Reworking a helical minibinder against the Mycobacterium killer suppression protein

The binder covers a surface of the Mycobacterium killer suppression protein where a greasy loop runs into a short strand, flanked by helices and further loops that carry several arginines and a few acids. Structures and binding verdicts here are all predictions, and none has been tested by experiment.

Target sequence: MVGRDYLRGGSEQRGRFGGILIIVSFATPELRLLCEEPKVAKAKLGDDVARLLRARLADLRSADGLLDLPTGNPRIDGDSYLLDLGSSATMRWEPYGRSAKPAENGLLDWGRVNRVKLVQIDRNTR

Starting binder, 65 residues: MSKKEKKKEEEKKKKKKKYKKAIKKYKKRLLELLAAGGGDDPDDREEIEELIDNIIFLYIRMKNL

Structure prediction before any mutation:
Amino acid sequence: MVGRDYLRGGSEQRGRFGGILIIVSFATPELRLLCEEPKVAKAKLGDDVARLLRARLADLRSADGLLDLPTGNPRIDGDSYLLDLGSSATMRWEPYGRSAKPAENGLLDWGRVNRVKLVQIDRNTR
Amino acid sequence: MSKKEKKKEEEKKKKKKKYKKAIKKYKKRLLELLAAGGGDDPDDREEIEELIDNIIFLYIRMKNL
Repeated sequence: MVGRDYLRGGSEQRGRFGGILIIVSFATPELRLLCEEPKVAKAKLGDDVARLLRARLADLRSADGLLDLPTGNPRIDGDSYLLDLGSSATMRWEPYGRSAKPAENGLLDWGRVNRVKLVQIDRNTR
Repeated sequence: MSKKEKKKEEEKKKKKKKYKKAIKKYKKRLLELLAAGGGDDPDDREEIEELIDNIIFLYIRMKNL
């Protein structure tokens, strides 16, 4: 006998009709410091990238979903979500927690990802 | 007030409303975790800390609009 739960609750989804919640976190203390301390960001990234970094963090925390960000050329690259900081830097984010599990078809439903962590910032220096 | 200043003021109001909505969602999730005994599961403790950080960020951003 196999005890599988046949109940599929579409009703659990009602709270998501007003958009999903994106919880932003950071893979390392260094990345957290960079994102939480403007002076550190300015020193390591320069004034323009640091300003864009804080703006993109606010966009993520107020978006209805990862695919709905208004700027930064939001896009998927394999298992990562990329978000530009102008022409000179790119943030790489990875899904995190239960929303990071692929659907039964083996594909991640990026529209339902609600926890992400910043794993690196790449500079486009040449 | 010029048309440019009026448009900028409207953009600030939209951002403030958006941040308030997001803060409300974060607080709702935070309260759910706390009511369910959120200190027992390390993943839940981490999410609680993340939620608090995300709320603080948006609050400060909103106050500086």

The binder uses two helices. From the first, Y26 lies against target L21, I22, I23 and R61. From the second, L51 rests on target I23, N54 hydrogen bonds to the backbone of target V24, and several acids face target R115. Each round is made on, and compared with, the best design so far, which I call the reference.

Round 1 is R61D in the second helix, where the binder's arginine rests on target A58, close to the like charge of target R54. The change is predicted to be beneficial. The aspartate forms a salt bridge with target R54, so the likely gain is a repulsion turned into an attraction. This becomes the reference.

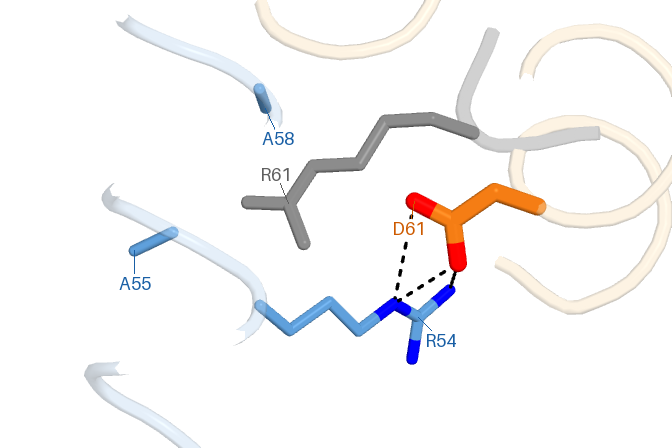
Binder R61D beside target R54, A55 and A58, with the old side chain in gray, the new one in orange and target residues in blue. Only one of the repeated predictions is pictured each time, with dashes for its possible hydrogen bonds; some don't hold up in repeat predictions, and the text doesn't count them.

Round 2 tries K28R on a first-helix lysine that only grazes target F17. It is predicted to be neutral and is not kept. Arginine has the same charge and makes the same marginal contact, which probably leaves little to distinguish them.

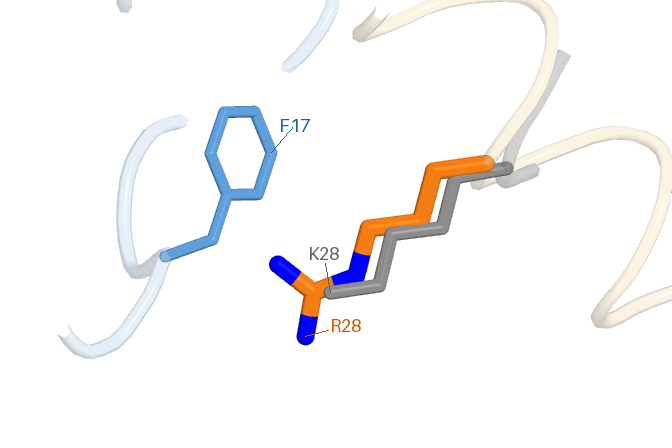
Binder K28R near target F17.

In round 3, L51G replaces the second-helix leucine that sits on target I23. The variant is less likely to bind, by the model. Glycine hardly reaches that isoleucine, and binder E47 loses its contact with it too. Lost hydrophobic cover is a likely cause, perhaps along with glycine's poor fit in helices. Leucine stays.

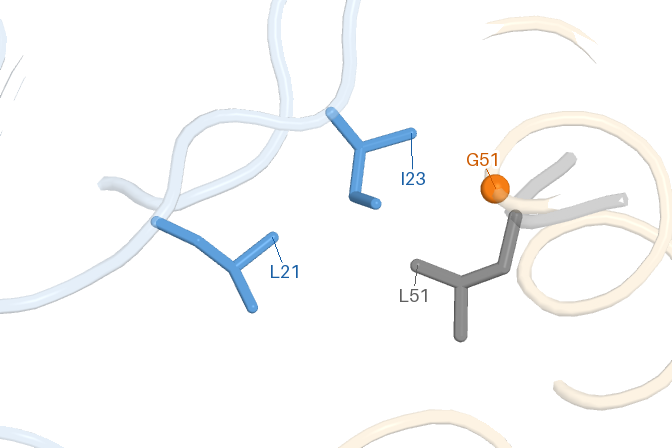
Binder L51G with target L21 and I23.

Round 4 combines R29Y+E32D+L51Y. In the first helix, binder R29 leans on target L21 and E32 has no lasting partner, while binder L51 covers target I23. The set is computed to be strongly unfavorable and is dropped. The binder can no longer be placed reliably, so there are no new contacts to read. Tyrosine may be too bulky at position 51, but no change is isolated.

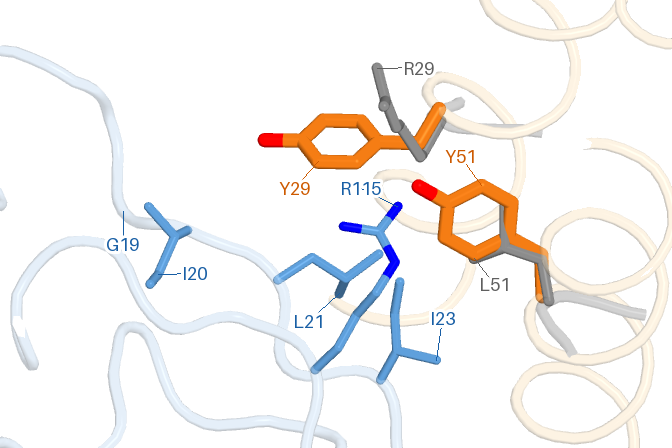
Binder R29Y and L51Y with target G19, I20, L21, I23 and R115.

Round 5 makes E32V alone, at that first-helix position with no consistent target contact. The outcome is computed to be neutral, and the reference stands. Valine finds no partner either, which suggests that the position has little role in the interface.

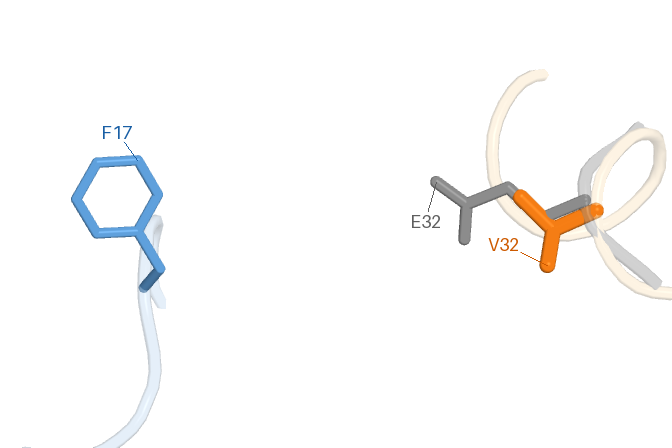
Binder E32V with target F17.

Round 6 is E50D. This second-helix glutamate touches target I23 and Y96, hydrogen bonds to that tyrosine and pairs with target R115. By the model, the variant is more likely to bind, and it becomes the reference. Aspartate keeps only the interactions with target Y96, but binder E47 now bridges to target R115 and binder E46 settles against the tyrosine. The shorter acid may let its neighbors fit better.

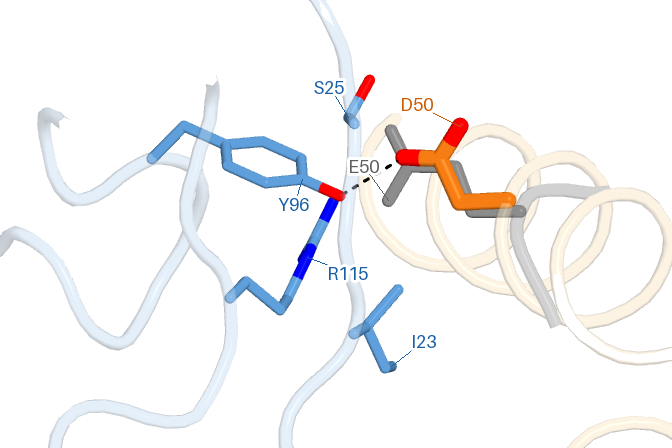
Binder E50D among target I23, S25, Y96 and R115.

Round 7 pairs E47K+L51Q in the second helix. Both original residues lie on target I23, and the glutamate also forms a salt bridge with target R115. The pair is predicted to be severely deleterious and is discarded. No dependable binding arrangement emerges. A positive charge facing arginine and a polar amide facing isoleucine are both plausible culprits.

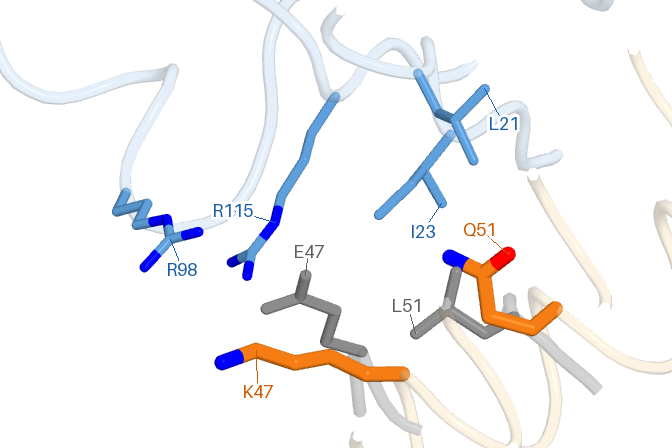
Binder E47K+L51Q with target L21, I23, R98 and R115.

Round 8 tests Y26L. The first-helix tyrosine spans target L21, I22, I23 and R61 and hydrogen bonds to the I22 backbone. The change is computed to be unfavorable, so tyrosine stays. Leucine reaches only target L21, and the bridge from binder D61 to target R54 also disappears. Hydrophobicity alone apparently cannot replace the ring's reach and hydroxyl.

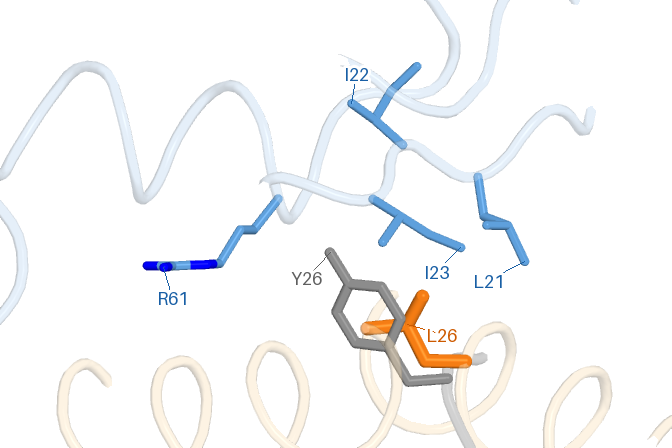
Binder Y26L against target L21, I22, I23 and R61.

In round 9 the change is D43P, early in the second helix, where the aspartate pairs with target R98 and R115. It is predicted to be deleterious and is not kept. Proline makes no lasting target contact, binder D44 switches from target R98 to R115, and binder E47 loses its salt bridge. The missing charge probably matters, though proline may also alter the backbone.

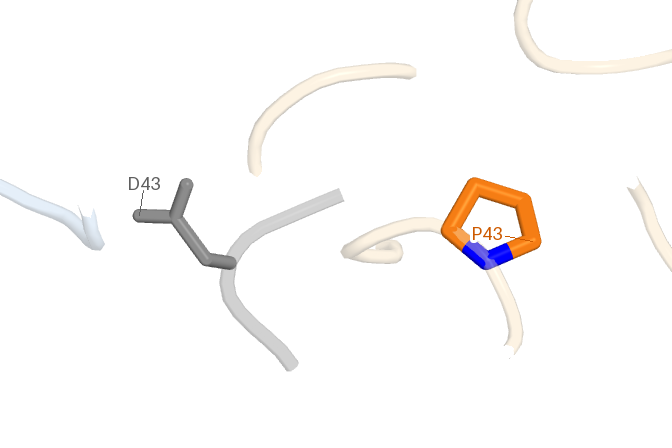
Binder D43P, with the old binder overlaid on the new pose and no target residue near enough to draw.

Round 10 brings R29M+F57T. Binder R29 touches target L21, while F57 in the second helix lies against target E36 and R61. This design is less likely to bind, by the model, and is set aside. Methionine still touches target L21, whereas threonine keeps target R61 but loses E36. I suspect the loss of the ring, although neither change is tested alone.

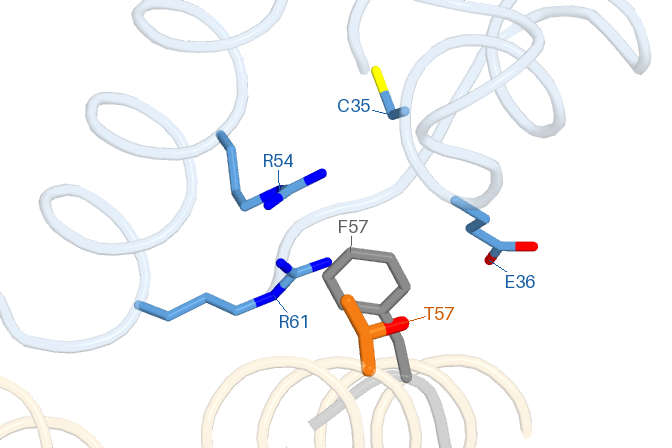
Binder F57T with target C35, E36, R54 and R61.

Round 11 is D44Y+E46Y+L58R, all in the second helix. Binder D44 pairs with target R98, binder E46 meets target Y96 and R115, and binder L58 rests on target R61. The combination is predicted to be strongly deleterious, and the reference is unchanged. The model gives no trustworthy placement. Removing acids and adding a positive charge probably suits this arginine-rich surface poorly, but the blame cannot be divided.

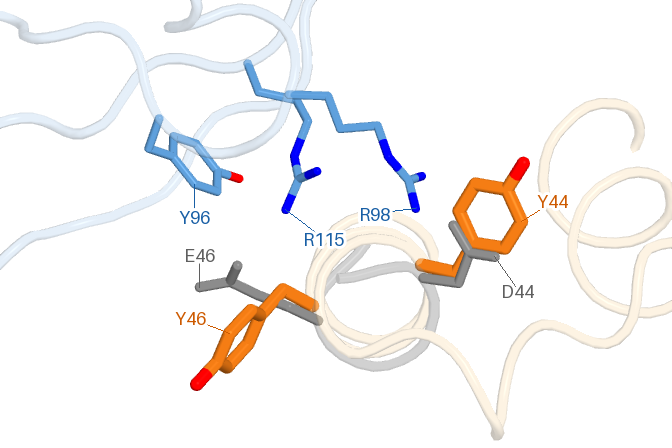
Binder D44Y and E46Y, overlaid on the earlier design's pose, with target Y96, R98 and R115.

Round 12 makes D44G+F57Y, replacing the aspartate paired with target R98 and the phenylalanine against target E36 and R61. The pair is computed to be favorable, and both changes enter the reference. Tyrosine keeps the ring's contacts, glycine gives up the salt bridge, and binder D43 gains a hydrogen bond to the backbone of target R98. Glycine may let its neighbor adjust, but the contacts do not show which change helps.

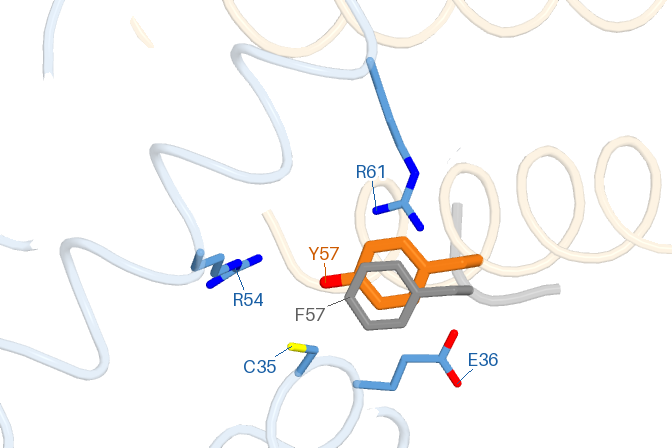
Binder F57Y with target C35, E36, R54 and R61.

Round 13 tries D41P+E47A+L51R. Binder D41, in the loop between the helices, pairs with target R98. Binder E47 and L51 share target I23, and the glutamate also bridges to target R115. By the model, the variant is far less likely to bind, and it is dropped. Its position on the target is too uncertain to interpret. Lost acids, a stiffer loop or a charge on the hydrophobic patch could each contribute.

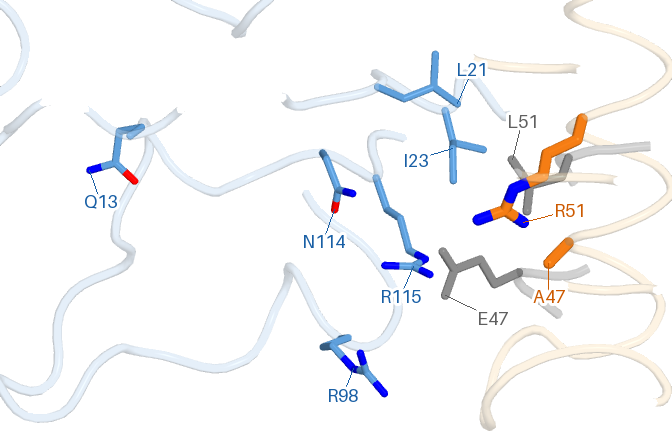
Binder E47A and L51R with target residues including L21, I23, R98 and R115.

Round 14 is K25E, on a first-helix lysine that lies along target L21 and pairs with target D64. The change is predicted to be neutral and is not carried forward. Glutamate loses the salt bridge but still lies on the leucine, suggesting that this particular charge pair contributes little.

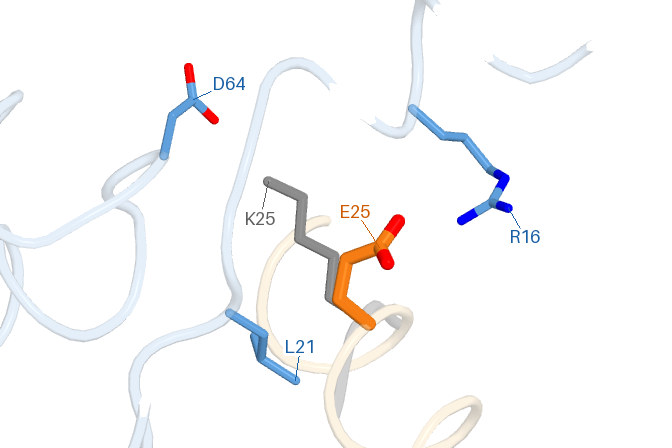
Binder K25E near target R16, L21 and D64.

Round 15 combines K18R+K25R in the first helix. Binder K18 meets target D59 and S62, and binder K25 meets target L21 and D64. The variant is about as likely to bind as the reference, by the model, so neither change is kept. Binder R18 trades its salt bridge for a hydrogen bond to target S62, and binder R25 adds one to the backbone of target A63. These new bonds evidently bring no net predicted gain.

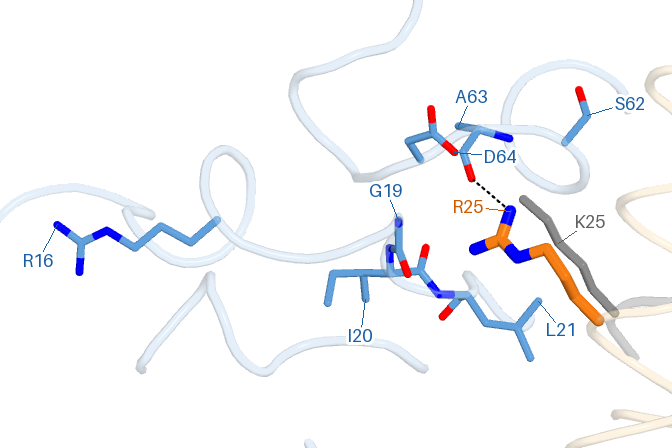
Binder K25R with target residues including L21, S62, A63 and D64.

In round 16 the changes are K18A+Y19H+D50F. Binder K18 contacts target D59 and S62, its neighbor Y19 rests on target A58, and binder D50 hydrogen bonds to target Y96. The set is computed to be highly unfavorable and is discarded. Neither alanine nor histidine holds a target contact. Phenylalanine lies on target S25 and Y96 without the hydrogen bond, and binder E46 loses its bridge to target R115. The cost could come from either helix or both.

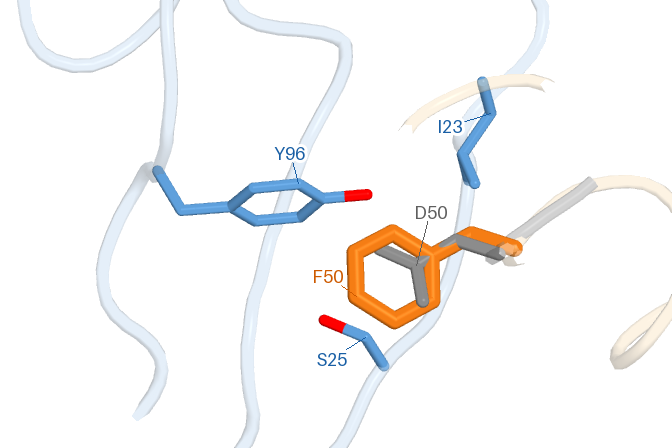
Binder D50F with target I23, S25 and Y96.

Round 17 is K21R+K25R+N64D. In the first helix, binder K21 has no regular partner and K25 contacts target L21 and D64. At the end of the second, binder N64 just brushes target R54. The set is predicted to be beneficial and becomes the reference. Both new arginines pair with target D64, binder R25 hydrogen bonds to the backbone of target G18, and the new aspartate bridges to target R54. Since K25R is part of a neutral pair in round 15, the new bridges from positions 21 and 64 are the likelier explanation, though neither is isolated.

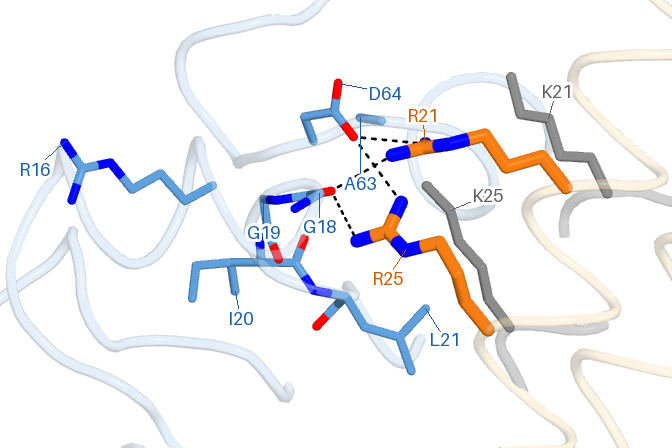
Binder K21R and K25R with target residues including G18, L21, A63 and D64.

Round 18 pairs D41E+I48M. The loop aspartate bridges to target R98, while the second-helix isoleucine has no persistent target contact. The result is computed to be neutral, and the reference stands. Glutamate keeps the bridge and methionine gains no partner, so the loop seems to accept either length of acid.

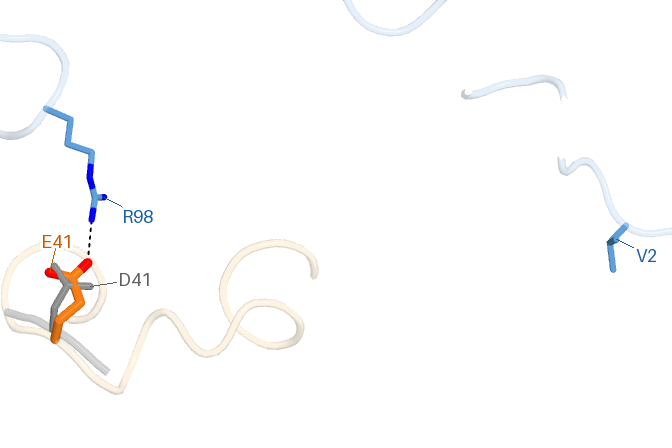
Binder D41E with target V2 and R98.

Round 19 tests K18R alone, on a lysine that in this reference simply rests on target S62. It is predicted to be neutral and is not kept. Arginine adds a salt bridge to target D59 and a hydrogen bond to target S62. Such polar contacts may do little more than replace interactions with water.

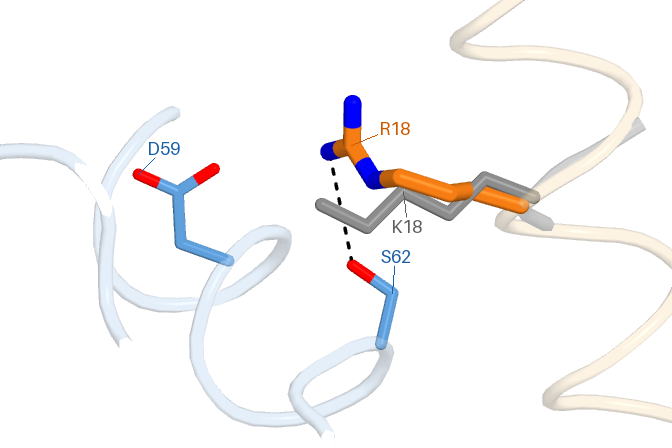
Binder K18R beside target D59 and S62.

The best design overall is the one from round 17, carrying K21R+K25R+D44G+E50D+F57Y+R61D+N64D. By the model, it is far more likely to bind than the starting design, and its interface is predicted with confidence.

Final sequence: MSKKEKKKEEEKKKKKKKYKRAIKRYKKRLLELLAAGGGDDPDGREEIEDLIDNIIYLYIDMKDL

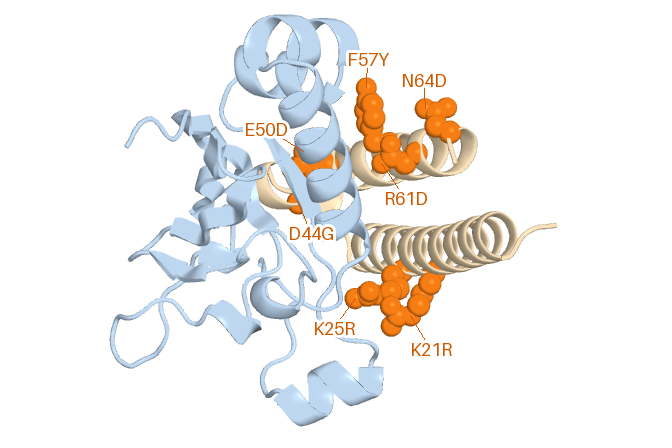
The whole final complex, with the target in pale blue, the binder in pale orange and side chains that differ from the start as orange spheres.

For this target, the predictions favor a hydrophobic center with well-placed charges around it. The center is binder Y26 and L51, covering the target stretch from L21 to I23. Position 26 does better with tyrosine's ring and backbone hydrogen bond than with leucine, and every variant that replaces L51 fares worse, though only glycine is tried alone. An aromatic ring at binder position 57, against target E36, also appears preferred. Binder N54 hydrogen bonds to the target strand in both the starting and final designs, but its importance is untested.

Along the binder's second helix, the predictions favor acids facing the target's arginines: D43 toward target R98 and R115, D61 toward target R54, and probably E46, E47 and D64, which change only in combinations. Binder position 50 does best with a short aspartate hydrogen bonded to target Y96. On the first helix, the best design has arginines at 21 and 25 facing target D64, although position 25 tolerates even a charge reversal, and swapping lysine for arginine at 18 or 28 gains nothing.

The predictions argue against a positive charge beside the target's arginines, proline at binder position 43, and smaller side chains in the hydrophobic center. They also show that salt bridges differ in value, since the one from binder D44 is given up in a favorable round and the one added by K18R leaves predicted binding unchanged.